The target is an N-acetylmuramoyl-L-alanine amidase from a Caloramator species, or possibly one domain of it: MDGGAVGKSGTIEKNINLEIAKKLKAYIEEGGDVCIMIREVDEGLYSQLNTLETKKRQDLKKRKDIINEYKADAFVSIHLNSFPQAQYYGAQVFYPKGDKDSELFAKIVQEELIKILNRNNKRIEKGTDDYYIIKNNNIPSILVECGFLSNPEEEKLLNDPNYQNKIAWALYYGIMKYFATYKNDTHQ

The starting design is a 65-residue minibinder: RRRLTIDGWTLDRIVLLTFDEDGDLLDREEWDFDDDDDDDDYRVLIIDFPEDGNTYYLIFRFRRR

In silico complex, binder last:
């Protein structure tokens, strides 16, 4: 273990999802740069995991409780991919197999990611049952694998703040199009 | 292009929840942009992401107007 709390260089390399989320929050707030929420919270803590299976069940229940408590209309999970094969690259959006609303959501976001990131990405959105975090939420739910850390060129891009900003913009624009374009006159 | 408007919906509130690896709530931050005065229709987007063993939930609430 290299540092105590969050090490500067280690934090930069390990905080890709957080940086994307912060930039996305800034776009949603209309102004680019907004207050840094995550760093201002001091969580000097720690505890031990009980079992992996028990923690997975707690995470599922907590997600469901949050969706219900806030009466969420849409859900997005932001992740990075890693495969044993280094040749895979390109952002891909997943949705629960058979869920037509989530499929439309995923298609819109996938198209924006392809266009804005401009990496000759030929992936299309994919229906799958493999991601428990988006299953059975009863609202449009997608998971975005923003890229592959196992691909050396993509790992370099994912650590680049400019590329992170392009991802955040693509997510922002795709989410806004989903909320507006096909349901622009009927929001229920 | 200062204010985000989504087809008649205005950003009203942001909540950030941080949970540790045991599922315990570490932190809650909230940003309110408008005064709440009625029981209007809302549209809510949740984005989650894992980082360093924690799970973060960003909750965006839009108010119809």
């Amino acid at each position: 273990m290299d540092g105590g709390a969050v090490g500067k260089s280690g934090t930069i390399e390990k905080n890709i999802n957080l940086e994307i989320a912060k930039k996305l929050k800034a776009y949603i707030e209309e102004g680019g740069d907004v207050c840094i929420m995550i760093r201002e919270v001091d969580e000097g803590l720690y505890s031990q995991l009980n079992t992996l299976e028990t923690k997975k069940r707690q995470d599922l229940k907590k997600r469901k409780d949050i969706i219900n408590e806030y009466k969420a209309d849409a859900f997005v999970s932001i992740h990075l991919n890693s495969f044993p094969q280094a040749q895979y690259y390109g952002a891909q959006v997943f949705y629960p197999k058979g869920d037509k609303d989530s499929e439309l959501f995923a298609k819109i976001v996938q198209e924006e990611l392809i266009k804005i990131l401009n990496r000759n990405n030929k992936r299309i959105e994919k229906g799958t049952d493999d991601y428990y975090i988006i299953k059975n939420n009863n609202i449009p739910s997608i998971l975005v694998e923003c890229g592959f850390l196992s691909n050396p060129e993509e790992e370099k891009l994912l650590n680049d703040p400019n590329y992170q900003n392009k991802i955040a913009w693509a997510l922002y624009y795709g989410i806004m199009k989903y909320f507006a374009t096909y349901k622009n006159d009927t929001h229920q | 292009r200062r204010r985000l408007t989504i087809d008649g919906w205005t950003l009203d509130r942001i909540v950030l929840l941080t949970f540790d690896e045991d599922g315990d709530l570490l932190d809650r931050e909230e940003w309110d942009f408008d005064d709440d005065d009625d029981d209007d229709d809302y549209r809510v987007l949740i984005i989650d992401f894992p980082e360093d063993g924690n799970t973060y939930y960003l909750i965006f609430r839009f108010r119809r107007r």

The site centres on a target strand, Ala74 to Ile78, with helices on either side. The binder's third strand pairs with it through backbone hydrogen bonds from Val44, Ile46 and Asp48. On one flank the target presents Lys62, Ile66, Ile67 and Tyr70. On the other it offers a largely nonpolar surface that includes Leu18, Ala21, Leu24, Ile28, Ile175 and Phe179.

Every structure described here, and every gain, loss or neutral effect, is computed rather than measured. Each trial makes its swaps in the template, the best binder so far, and is judged against it.

## Trial 1: Ile46 and Phe49

Serine in place of Ile46, with methionine in place of Phe49, renders the binder far less sticky toward the target in the prediction. In the template, Ile46 nestles among target Ile66, Ile67, Ala72 and Phe75, while Phe49 lies against target Asn17, Leu18, Ala21 and Ile78. The variant cannot be placed reliably, so its contacts are unknown. Small, polar serine and flexible methionine may loosen the packing on both faces of the strand, but their effects cannot be separated. The starting design remains the template.

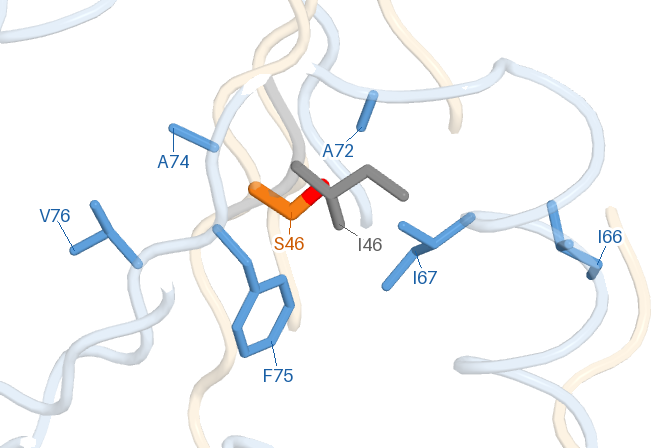
Serine (orange) in place of Ile46 (gray), with target residues including Ile66, Ile67, Ala72 and Phe75 in blue. Dashes in these pictures mark polar contacts in a single prediction; the text follows the consensus of the predictions, so the two can differ.

## Trial 2: Pro50

Glutamate in place of Pro50 helps predicted binding greatly. The backbone hydrogen bond to target Asn17 survives, but proline's contact with target His79 goes, and the new carboxylate sits near the like charge of target Asp59. These contacts do not explain the gain. One possibility lies in the backbone: position 50 belongs to the third strand, and proline, with its constrained ring and missing amide hydrogen, suits strands poorly. This variant becomes the template.

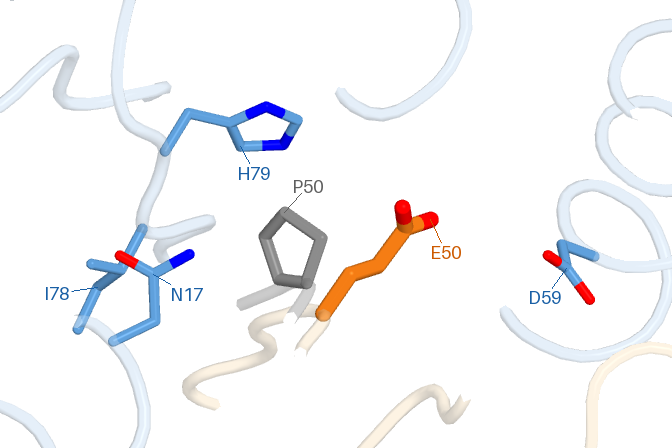
Glutamate in place of Pro50, with target Asn17, Asp59, Ile78 and His79.

## Trial 3: Arg2

Given valine in place of Arg2, predicted binding drops. Neither residue holds a lasting contact with the target from this loop position. Elsewhere, binder Arg3 leaves target Gly31, and binder Glu51 gains a hydrogen bond to the backbone of target Ile16. None of this clearly accounts for the loss, and Arg2 stays.

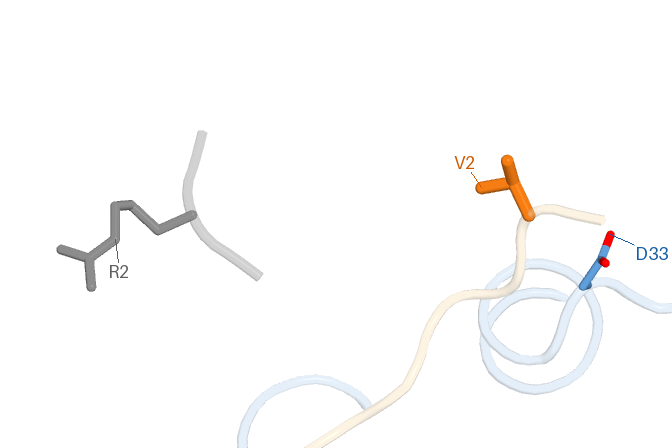
Valine in place of Arg2, with target Asp33 and the old binder laid onto the new pose.

## Trial 4: Ile6 and Arg28

For methionine in place of Ile6 and aspartate in place of Arg28, the computed effect on binding is about nil. In its loop, Ile6 touches target Met176 and Phe179, whereas methionine keeps only the latter; binder Leu4 picks up target Met176. On the second strand, Arg28 merely grazes target Tyr70, and aspartate is just as loosely associated with target Val41, Asp42 and Glu43. The pair seems to trade one set of peripheral contacts for another, and neither swap is kept.

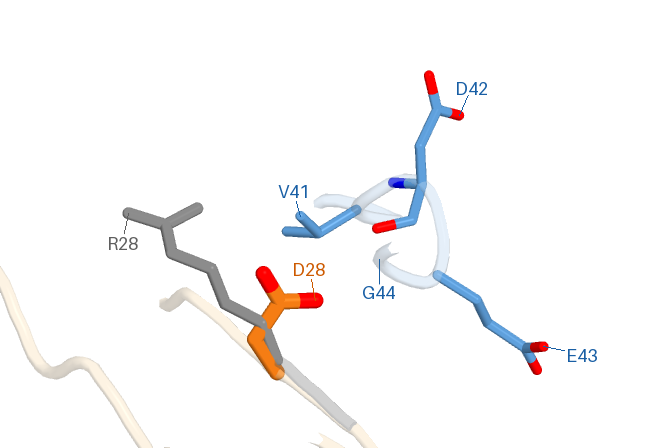
Aspartate in place of Arg28, with target Val41 to Gly44 and the old binder laid onto the new pose.

## Trial 5: Glu21

With arginine in place of Glu21, the modelled interaction is essentially unaffected. This loop residue only brushes target Lys55, before and after. Reversing a charge beside lysine would be expected to matter in a firm salt bridge, so the result suggests that this pairing is too loose to count. The template keeps Glu21.

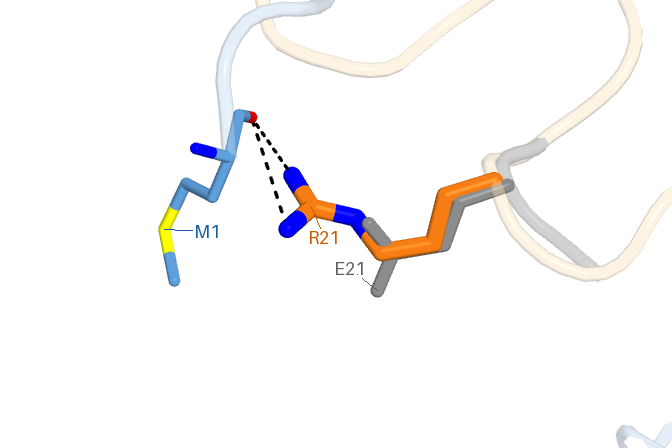
Arginine in place of Glu21, with target Met1 and the old binder laid onto the new pose.

## Trial 6: Asp52

Asparagine in place of Asp52 leaves the binder about as sticky toward the target as before, by the prediction. Aspartate has no settled partner from this loop, while the neutral amide forms a hydrogen bond to target Asn15. A surface hydrogen bond competes with water, which may be why it brings no clear benefit. The swap is not carried forward.

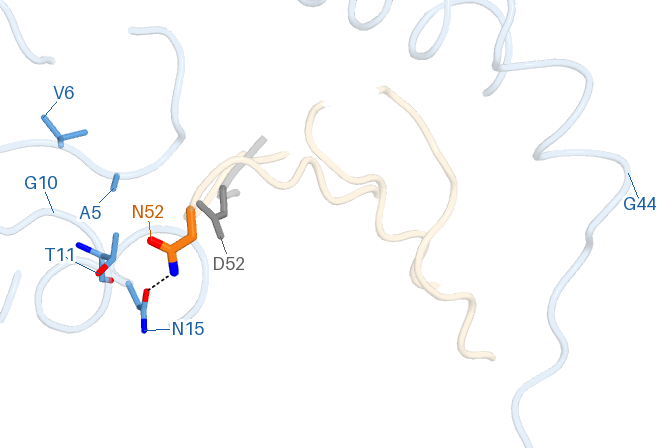
Asparagine in place of Asp52, with target residues including Gly10, Thr11 and Asn15.

## Trial 7: Ile47

Serine in place of Ile47 hurts predicted binding severely. From the middle of the third strand, isoleucine fits against target Leu24, Val76 and Ile78. Serine still touches target Val76 and adds a hydrogen bond to its backbone, but loses the other two partners, and the binder shifts on the target. Because this swap comes alone, it points directly to the position: a hydroxyl apparently cannot replace nonpolar bulk in so hydrophobic a setting. Ile47 is retained.

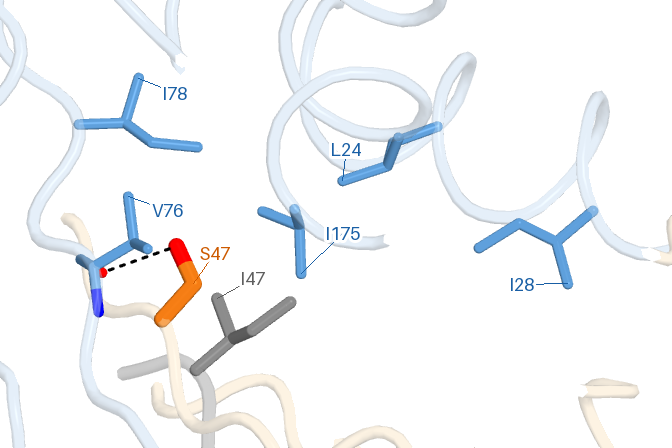
Serine in place of Ile47, with target Leu24, Ile28, Val76, Ile78 and Ile175.

## Trial 8: Glu21

Given glutamine in place of Glu21, predicted binding stays roughly level. Glutamine preserves the shape of glutamate without its charge, and makes the same glancing contact with target Lys55. Negative, positive and neutral side chains have now fared alike here, so charge at this loop position seems to matter little. The template is unchanged.

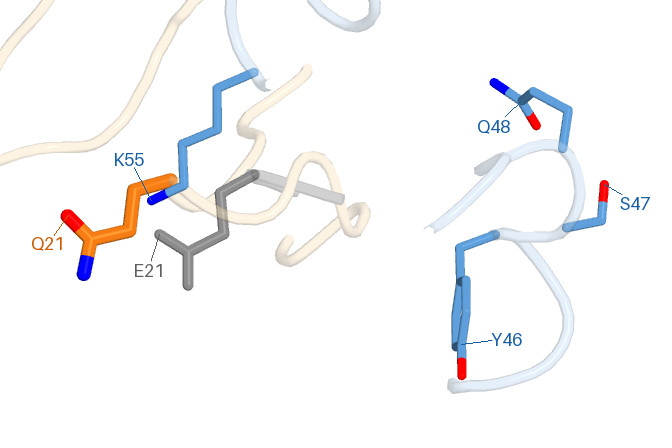
Glutamine in place of Glu21, with target Tyr46, Ser47, Gln48 and Lys55.

## Trial 9: Phe49 and Glu51

For histidine in place of Phe49 and isoleucine in place of Glu51, the computed effect on binding is strongly unfavorable. In the template, Phe49 covers target Asn17, Leu18 and Ala21. Glu51, at the end of the same strand, lies along target Lys14, Asn15 and Leu18 and hydrogen-bonds to the target backbone at Asn15 and Asn17. No dependable arrangement emerges for the variant. Histidine makes the ring more polar, and isoleucine has no side-chain hydrogen bonds to offer, so either could be responsible. Both are discarded.

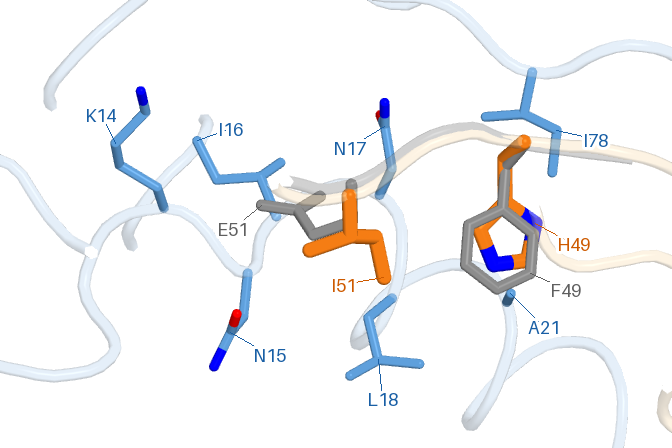
Histidine in place of Phe49 and isoleucine in place of Glu51, laid onto the earlier design's pose, with target Lys14 to Leu18, Ala21 and Ile78.

## Trial 10: Ile6 and Ile59

With leucine in place of both Ile6 and Ile59, the modelled interaction is much the same. Loop position 6 still rests on target Met176 and Phe179, and position 59, on the fourth strand, still meets target Tyr70. These patches appear to accept either branching of the same nonpolar volume. The template keeps both isoleucines.

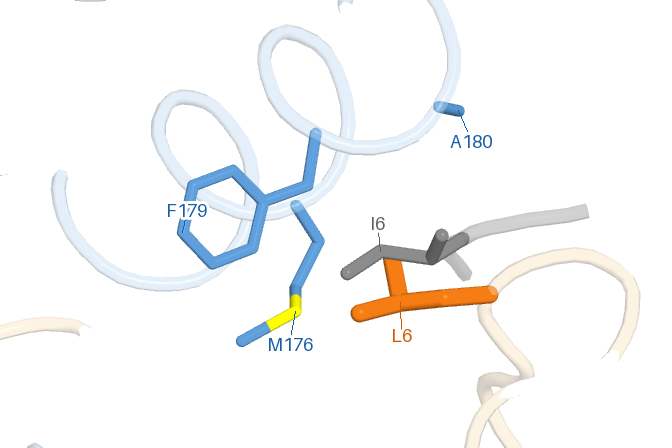
Leucine in place of Ile6, with target Met176, Phe179 and Ala180.

## Trial 11: Phe19 and Val44

Tyrosine in place of Phe19, with serine in place of Val44, is predicted to make the binder less sticky toward the target. On the first strand, Phe19 spans target Lys62 and Ile66, but tyrosine keeps only the lysine contact. On the third strand, serine preserves valine's contact with target Ala72 and its backbone bonds to target Asp73 and Ala74, and adds a hydrogen bond to the backbone of target Tyr70. The ring's departure from target Ile66 is a plausible cost, although binder Ile59 now reaches that residue and neither swap is tested alone. The pair is set aside.

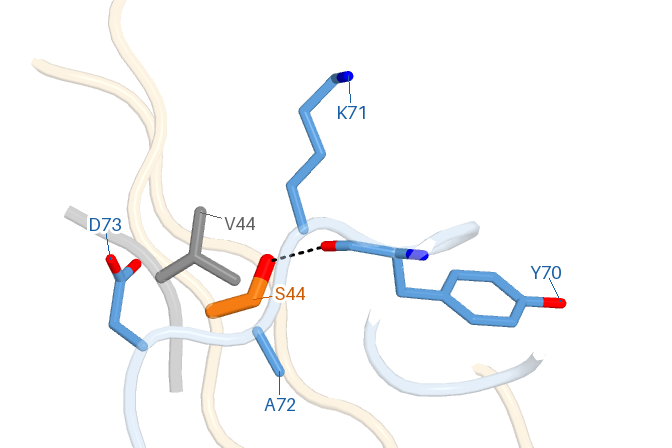
Serine in place of Val44, with target Tyr70, Lys71, Ala72 and Asp73.

## Trial 12: Phe49 and Glu51

Given alanine in place of Phe49 and asparagine in place of Glu51, predicted binding drops steeply. Alanine reaches target Asn17 but no longer covers target Leu18 or Ala21. Asparagine forms hydrogen bonds with target Lys14 and Asn15, yet gives up glutamate's contacts with target Asn17 and Leu18. Binder Tyr56 comes to rest on target Leu18 without rescuing the design. Poorer coverage of this target helix is a likely cause, to which both swaps may contribute. Neither is kept.

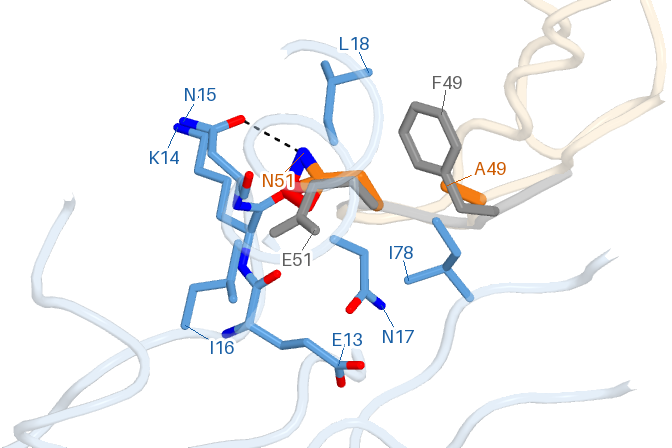
Alanine in place of Phe49 and asparagine in place of Glu51, with target Glu13 to Leu18 and Ile78, and the old binder laid onto the new pose.

## Trial 13: Glu30 and Leu45

For glutamine in place of Glu30 and valine in place of Leu45, the computed effect on binding is favorable. On the second strand, Glu30 has no stable target contact, and glutamine only skims target Met37. On the third, valine keeps leucine's partners, target Ala74, Ile175 and Phe179. Elsewhere, binder Leu4 settles onto target Trp169 and Met176, while Ile47 loses target Leu24, and Leu11 and Ile14 lose target Glu29. Valine favors strand geometry and its smaller size may permit a better fit, but removing the charge at position 30 could also help. Both swaps enter the template.

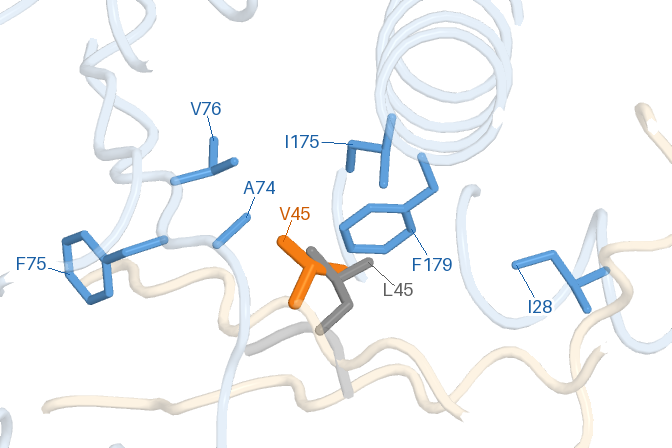
Valine in place of Leu45, with target residues including Ala74, Ile175 and Phe179.

## Trial 14: Leu25 and Phe33

With phenylalanine in place of Leu25 and leucine in place of Phe33, the modelled interaction hardly changes. Both positions lie in loops. Position 25 makes no persistent target contact with either side chain. At position 33, leucine keeps the ring's contact with target Ile28 and loses target Val34, suggesting that a smaller nonpolar group can serve here. The template stands.

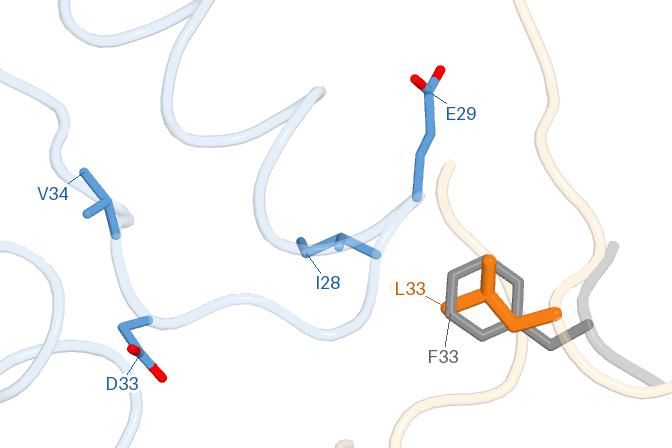
Leucine in place of Phe33, with target Ile28, Glu29, Asp33 and Val34.

## Trial 15: Asp7 and Val44

Glycine in place of Asp7, with serine in place of Val44, is about neutral for predicted binding. Loop position 7 stays at the fringe, near target Ala180. Serine loses valine's contact with target Ala72 but maintains the backbone bonds to target Asp73 and Ala74, so position 44 may act mainly through its backbone. This casts suspicion on the tyrosine in trial 11, though the template and the accompanying swap both differ. Neither swap is adopted.

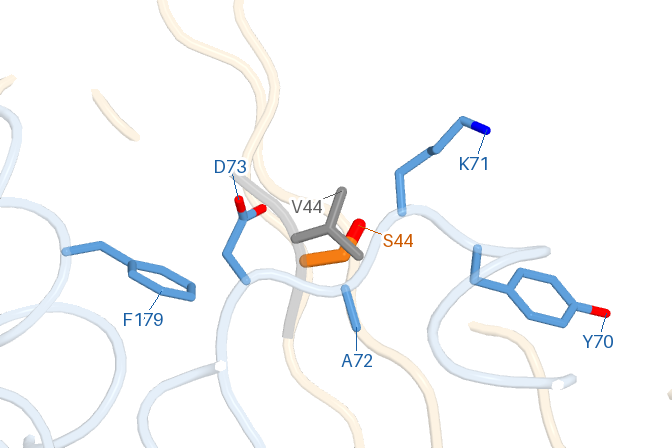
Serine in place of Val44, with target Tyr70 to Asp73 and Phe179.

## The resulting design

The best design is that of trial 13, predicted to bind far better than the start. It carries glutamine in place of Glu30, valine in place of Leu45 and glutamate in place of Pro50: RRRLTIDGWTLDRIVLLTFDEDGDLLDREQWDFDDDDDDDDYRVVIIDFEEDGNTYYLIFRFRRR

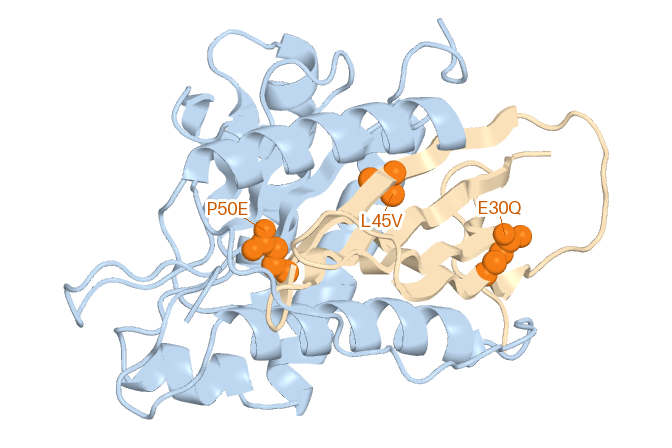
The final complex, with the target pale blue, the binder pale orange and the side chains that differ from the start as orange spheres.

The predictions favor a binder that pairs a strand with target Ala74 to Ile78, using the backbone of binder positions 44, 46 and 48, and sets nonpolar side chains against the flanking helices. The clearest case is a bulky aliphatic residue at binder position 47. Isoleucine at 46, phenylalanine at 49 and a long polar side chain at 51 also appear important, though the evidence comes from paired swaps. Valine suits position 45, and phenylalanine is the safer choice at 19. At position 50, glutamate is strongly preferred to proline, perhaps for the sake of the backbone.

Binder positions 6 and 59 accept similar nonpolar residues, and position 21 tolerates either charge. Distance from the interface is no guarantee of freedom, as valine at position 2 shows. Above all, the predictions argue against small or polar replacements for the large hydrophobic residues of the pairing strand, even when a new hydrogen bond comes in exchange.